Q: The target is a Xanthomonas protein with a lysozyme inhibitor LprI-like N-terminal domain: MKRNTMLALVVVLGGLPALAHAQDCEEGATTAAQVRNCLSGKDDALLDKAYAETLRRARTQDATLAPKLSLAQASWLKFAQDSCEYTVASSTLQTNSNDARLMCMQTFIQARIRVLNGYQRALEQER

The starting antibody Fv, numbered sequentially along its heavy (H:) and light (L:) chains, is: VH: EVKLVESGGDLVKPGGSLKLSCAASGFDFDDYMMSWVRQTPDKRLEWVATINDVGDIKYYPDSVKGRFTISRDNAKNTLYLQIDSLKSEDTAIYFCARERMRGYLDYWGQGTSVTVSS VL: DIVMTQSPATLSVTPGDRVSLSCRASQTSSANAHWYQQKSHESPRLLIKFTSQRVSGIPSRFSGSGSGSDFTLSINSVEPEDVGVYYCQNSRWTTLTFGGGTKLEIK

A: All structures and binding effects here come from computation rather than measurement.

Q: In CDR-L1, L:Thr28 grazes the target's Arg101 and L:Ser29 hydrogen-bonds to its Glu85. What if both become Ile?

A: This mutant is predicted to bind far more weakly than the start, which remains the reference. No reliable pose emerges, though losing the hydroxyl that pairs with Glu85 may contribute.

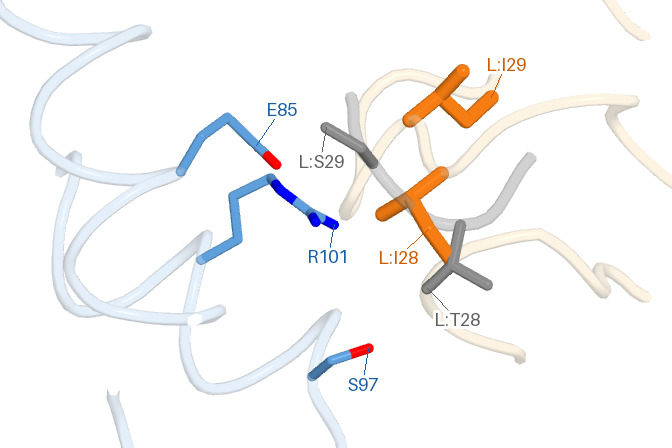
L:Thr28 and L:Ser29 to Ile on the earlier pose near Glu85 and Arg101, with old side chains gray, new ones orange and target residues blue. Dashes in these pictures mark polar contacts in a single prediction; the description keeps to bonds found in a majority of the models.

Q: H:Asp30 in CDR-H1 salt-bridges to target Arg59, while H:Asp53 in CDR-H2 hydrogen-bonds to Tyr51 and Ser70. What about swapping both to Glu?

A: That is a predicted gain, and becomes the reference. H:Glu30 keeps the salt bridge, H:Glu53 rests against Tyr51 with a backbone bond to Arg59, and H:Asp31 gains a salt bridge to Arg56. Longer acids may fit this basic patch better, though neither swap is isolated.

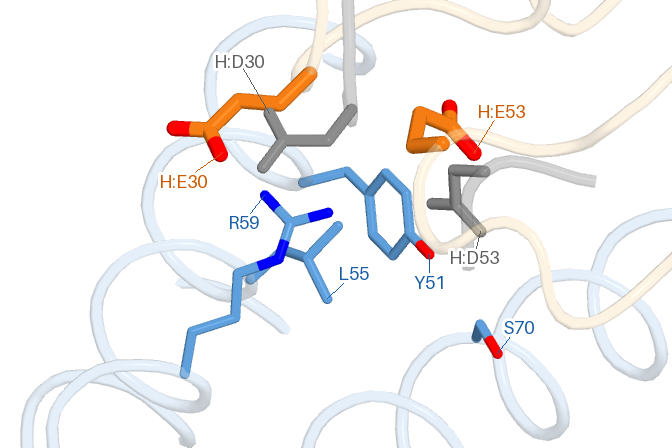
H:Asp30 and H:Asp53 to Glu, with Tyr51, Arg59 and Ser70.

Q: Next come H:Glu30 to Trp and H:Ile57 to Ser. The first pairs with Arg59; the second brushes Ser70, Leu71 and Ala74.

A: They are predicted to be very harmful. Trp lies against Arg59 but cannot form a salt bridge, and Ser makes no lasting contact. Lost charge and lost hydrophobic bulk could both matter.

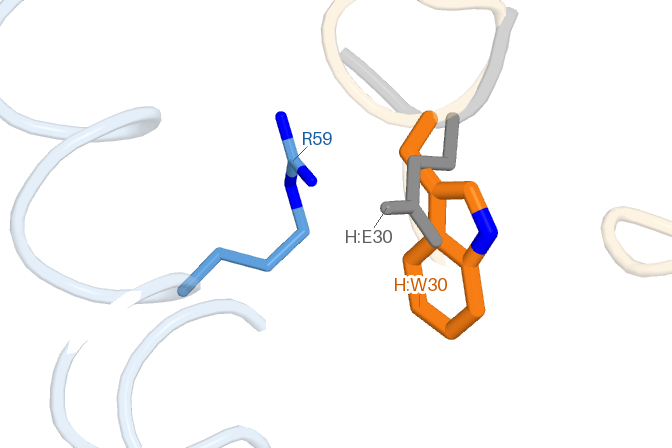
H:Glu30 to Trp beside Arg59.

Q: H:Arg100 in CDR-H3 salt-bridges to target Asp48, and L:Phe50 in CDR-L2 sits against Leu102. Suppose both become Tyr?

A: The mutant badly underperforms in silico. The pose shifts, with both tyrosines against Asp48 and L:Tyr50 hydrogen-bonding to it. That bond probably cannot replace the charge pair and the Leu102 contact.

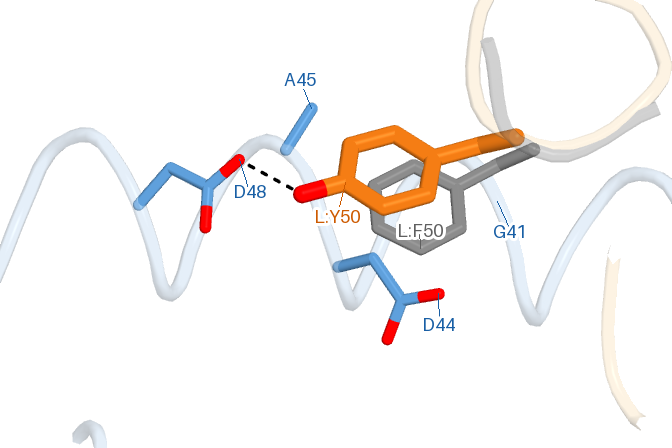
L:Phe50 to Tyr, with Gly41, Asp44 and Asp48.

Q: And H:Asp28 to Ala with H:Val54 to Ala? The Asp skims Arg56, while the Val packs against Leu55, Ala66 and Ser70.

A: The predicted loss is large. The antibody moves, H:Ala28 has no stable partner, and H:Ala54 touches Pro67 instead. Ala may be too small to cover the surface around Leu55.

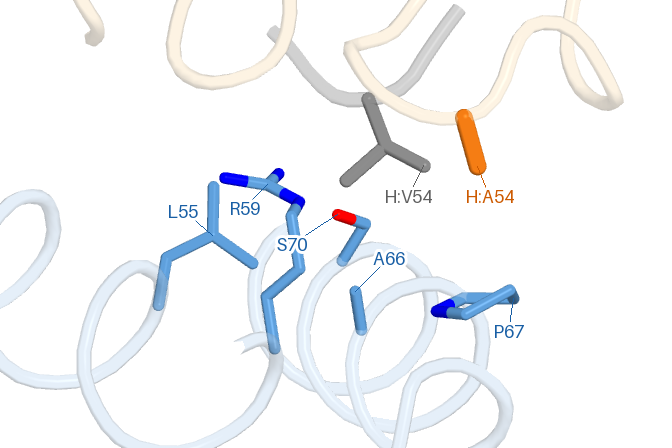
H:Val54 to Ala, with Leu55, Ala66, Pro67 and Ser70.

Q: What about H:Asn52 to Asp and H:Ile57 to Leu? Both only lightly touch Ser70, the Ile also reaching Leu71 and Ala74.

A: The pair is predicted to be beneficial and is carried forward. In a shifted pose, H:Asp52 meets Leu55 and H:Leu57 meets Pro67. H:Glu30 trades its Arg59 salt bridge for a backbone bond to Arg56, H:Asp31 pairs with Lys49, and H:Tyr32 settles against Asp48. The benefit may come from this broader reseating.

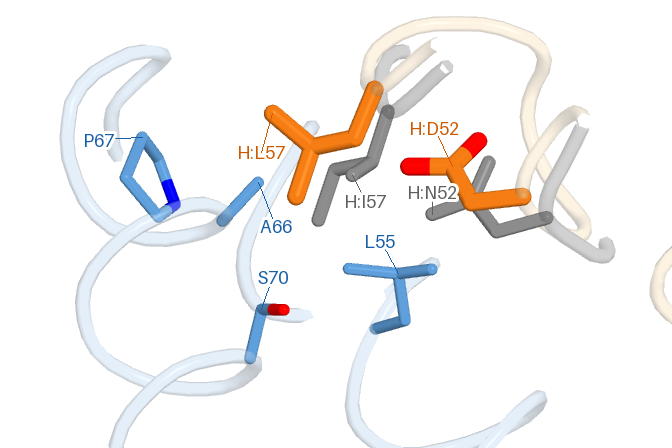
H:Asn52 to Asp and H:Ile57 to Leu, with Leu55, Pro67 and Ser70.

Q: H:Arg102 salt-bridges to Asp44 and leans on Leu47 and Ile109; L:Ala31 has no steady partner. How does H:Arg102 to Val with L:Ala31 to Gln fare?

A: It is predicted to bind more weakly than the reference. The pose changes and Val only grazes Asp44 and Leu77. A backbone bond from L:Gln31 to target Arg101 apparently cannot make up for Arg's charge and reach.

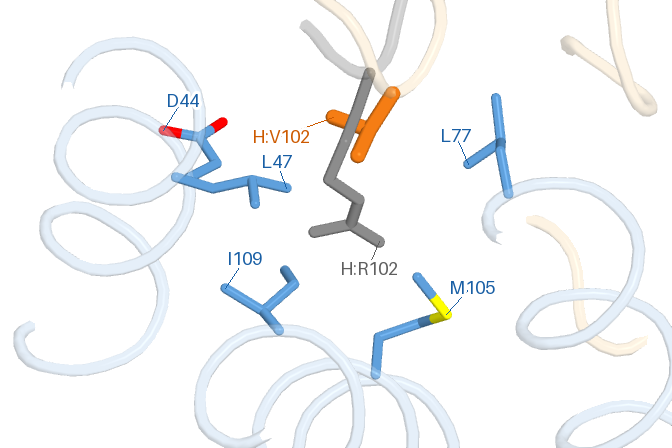
H:Arg102 to Val, with Asp44, Leu47 and Ile109.

Q: Now H:Met101 to Ile and L:Asn32 to Phe. The Met touches Leu47, Tyr51 and Gln73, with a backbone bond to Asp48; the Asn makes no regular contact.

A: This mutant outperforms in silico and becomes the reference. Ile retains Leu47, Tyr51 and the backbone bond, while Phe packs against target Arg101, Leu102 and Met105. Covering that largely hydrophobic patch is a plausible reason, but the swaps share the credit.

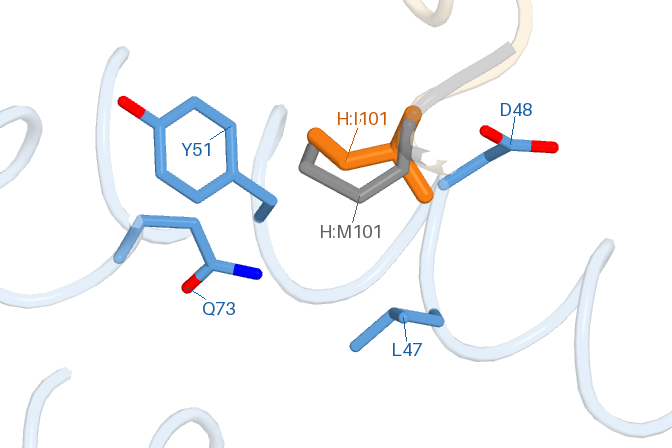
H:Met101 to Ile, with Leu47, Asp48, Tyr51 and Gln73.

Q: H:Leu57 now rests on Ala66 and Pro67, and L:Ser30 brushes Gln81. What of H:Leu57 to His with L:Ser30 to Ile?

A: Much weaker binding is predicted. His moves to Leu71, Ile merely skims Glu85 and Arg101, and the shifted heavy chain loses its Leu55 contact through H:Asp52. A polar ring may suit the Ala66–Pro67 surface poorly.

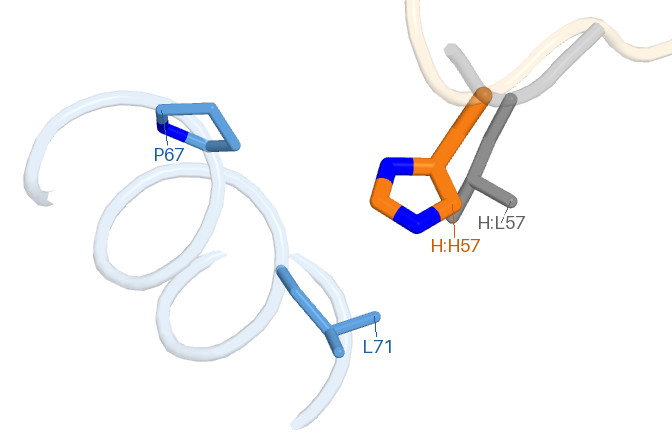
H:Leu57 to His, with Pro67 and Leu71.

Q: What about H:Leu57 to Tyr, at that same surface, plus H:Asp31 to Gly? The Asp salt-bridges to Lys49 and Arg56.

A: Together they are predicted to be strongly deleterious. With no dependable pose, any explanation is tentative: Gly removes the charge, and Tyr may be too bulky.

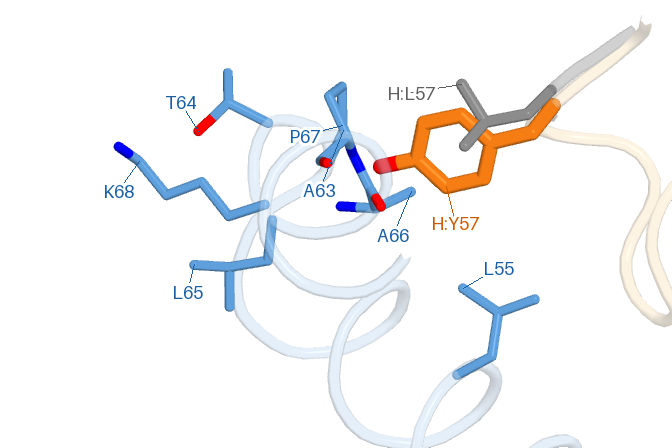
H:Leu57 to Tyr on the earlier pose, near Leu55, Ala66 and Pro67.

Q: L:Gln53 hydrogen-bonds to Asn37 and Ser40. L:Trp93 in CDR-L3 covers Tyr51, Gln73 and Ala74 and bonds to Ser70. What do L:Gln53 to Val and L:Trp93 to Gly do?

A: They give a predicted loss. Val lies against Asn37 and Leu102 without the hydrogen bonds, and Gly has no steady contact. Both changes plausibly cost something.

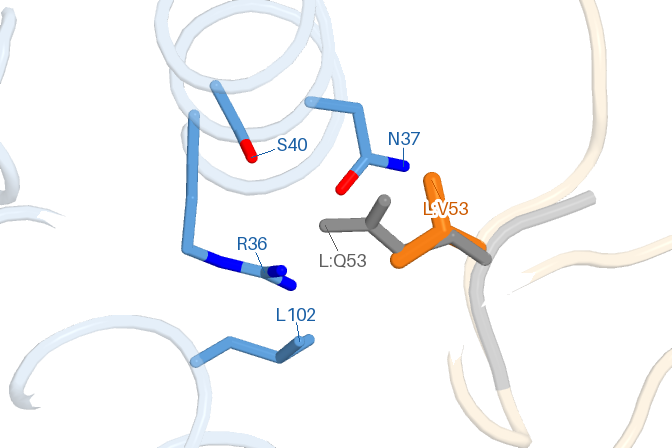
L:Gln53 to Val, with Asn37, Ser40 and Leu102.

Q: Consider H:Arg102 to Glu and H:Tyr104 to Phe. The Arg pairs with Asp44, which the Tyr only grazes.

A: The mutant is predicted to bind much more weakly. The pose shifts and Glu turns to hydrogen-bond with Gln81, while Phe still grazes Asp44. Repulsion between Glu and Asp44 is a likely cause.

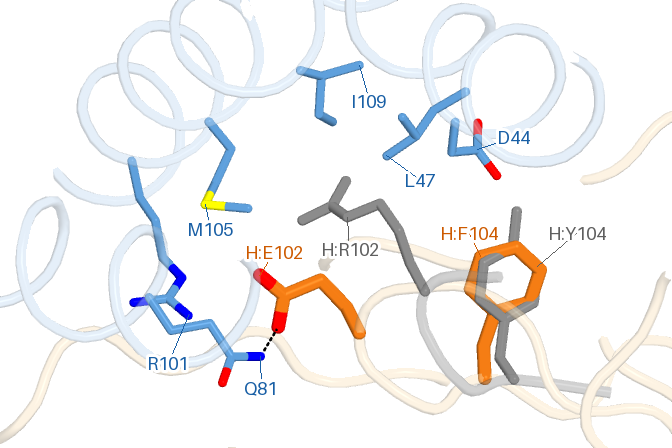
H:Arg102 to Glu and H:Tyr104 to Phe, with Asp44 and Gln81.

Q: In CDR-H2, H:Asp56 salt-bridges to Arg59 and H:Tyr59 hydrogen-bonds to Ser70. What about H:Asp56 to Glu with H:Tyr59 to Val?

A: That is predicted to be very harmful. In an altered pose, Glu lies against Pro67 and Val loses touch with the target. Keeping the negative charge does not preserve this salt bridge, so geometry probably matters.

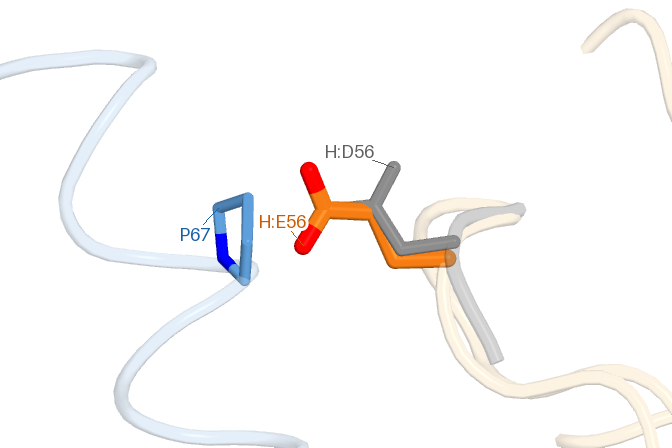
H:Asp56 to Glu beside Pro67.

Q: And H:Asp56 to Val with H:Tyr59 to Asn, replacing the same partners of Arg59 and Ser70?

A: It underperforms heavily in silico. The pose shifts similarly, with Val on Pro67 and Asn unengaged. Both mutants shorten H:Tyr59, so its reach may matter, but its role cannot be separated from that of H:Asp56.

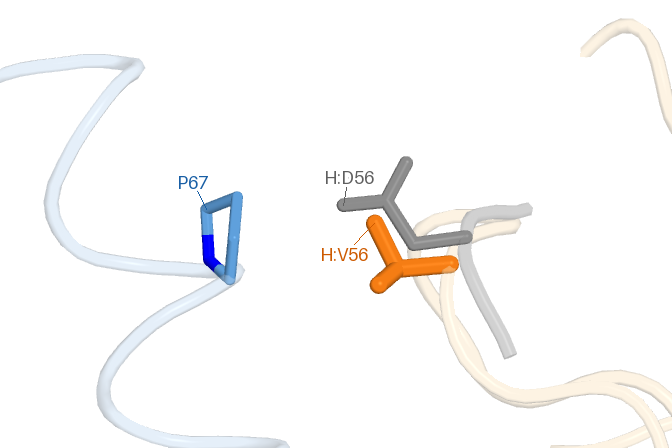
H:Asp56 to Val beside Pro67.

Q: What about H:Arg102 to Tyr and L:Phe50 to Asn? The Arg engages Asp44, Leu47 and Ile109; the Phe touches Leu102, its backbone bonding to Asn98.

A: A large loss is predicted. Tyr packs against Asp44, Met105 and Ile109 without a salt bridge, and Asn bonds to Asp44 as the pose moves. As with L:Tyr50, a more polar residue seems to pull away from Leu102.

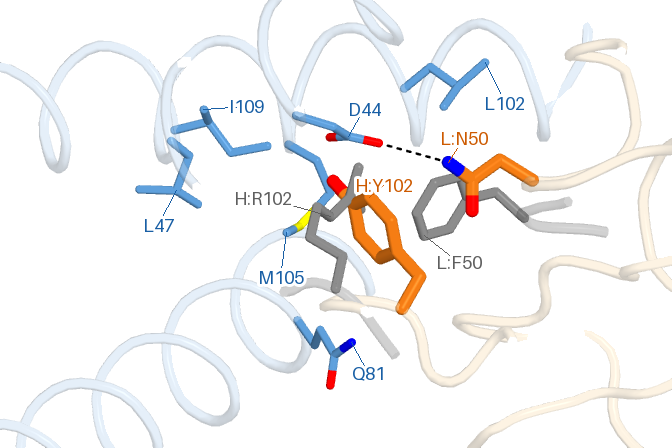
H:Arg102 to Tyr and L:Phe50 to Asn, with Asp44, Leu102 and Ile109.

Q: Which design is best overall?

A: The one combining H:Asp30 to Glu, H:Asn52 to Asp, H:Asp53 to Glu, H:Ile57 to Leu, H:Met101 to Ile and L:Asn32 to Phe. It has a confidently modelled interface and is predicted to bind far more tightly than the start: VH: EVKLVESGGDLVKPGGSLKLSCAASGFDFEDYMMSWVRQTPDKRLEWVATIDEVGDLKYYPDSVKGRFTISRDNAKNTLYLQIDSLKSEDTAIYFCARERIRGYLDYWGQGTSVTVSS VL: DIVMTQSPATLSVTPGDRVSLSCRASQTSSAFAHWYQQKSHESPRLLIKFTSQRVSGIPSRFSGSGSGSDFTLSINSVEPEDVGVYYCQNSRWTTLTFGGGTKLEIK

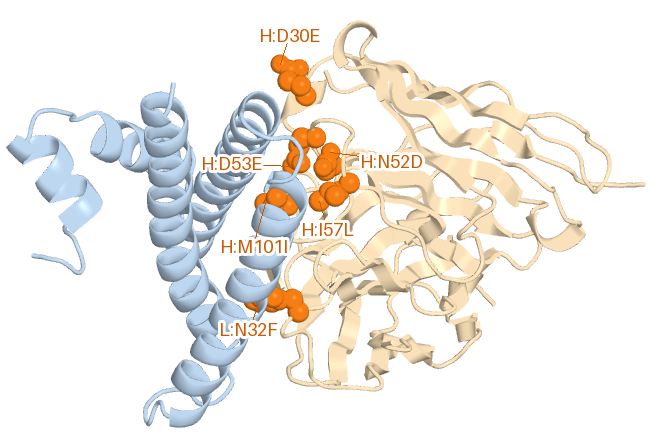
The final complex, target pale blue and antibody pale orange, with changed side chains as orange spheres.

Q: What does this target want from a binder?

A: The predictions favor matched charges: H:Arg100 and H:Arg102 against target Asp48 and Asp44, and H:Asp31 and H:Asp56 against Lys49, Arg56 and Arg59, with further acids at H:30, H:52 and H:53.

They favor aliphatic side chains at H:54 on Leu55, H:57 on Ala66 and Pro67, and H:101 on Leu47 and Tyr51. Aromatics suit L:32 and L:50 around Leu102, and L:93 by Tyr51. H:Tyr59 and L:Gln53 supply hydrogen bonds to Ser70, Asn37 and Ser40.

They disfavor removing those charges, shrinking the packing residues, or putting polar side chains at H:57 or L:50. Since every swap came paired, each single-position preference remains an inference.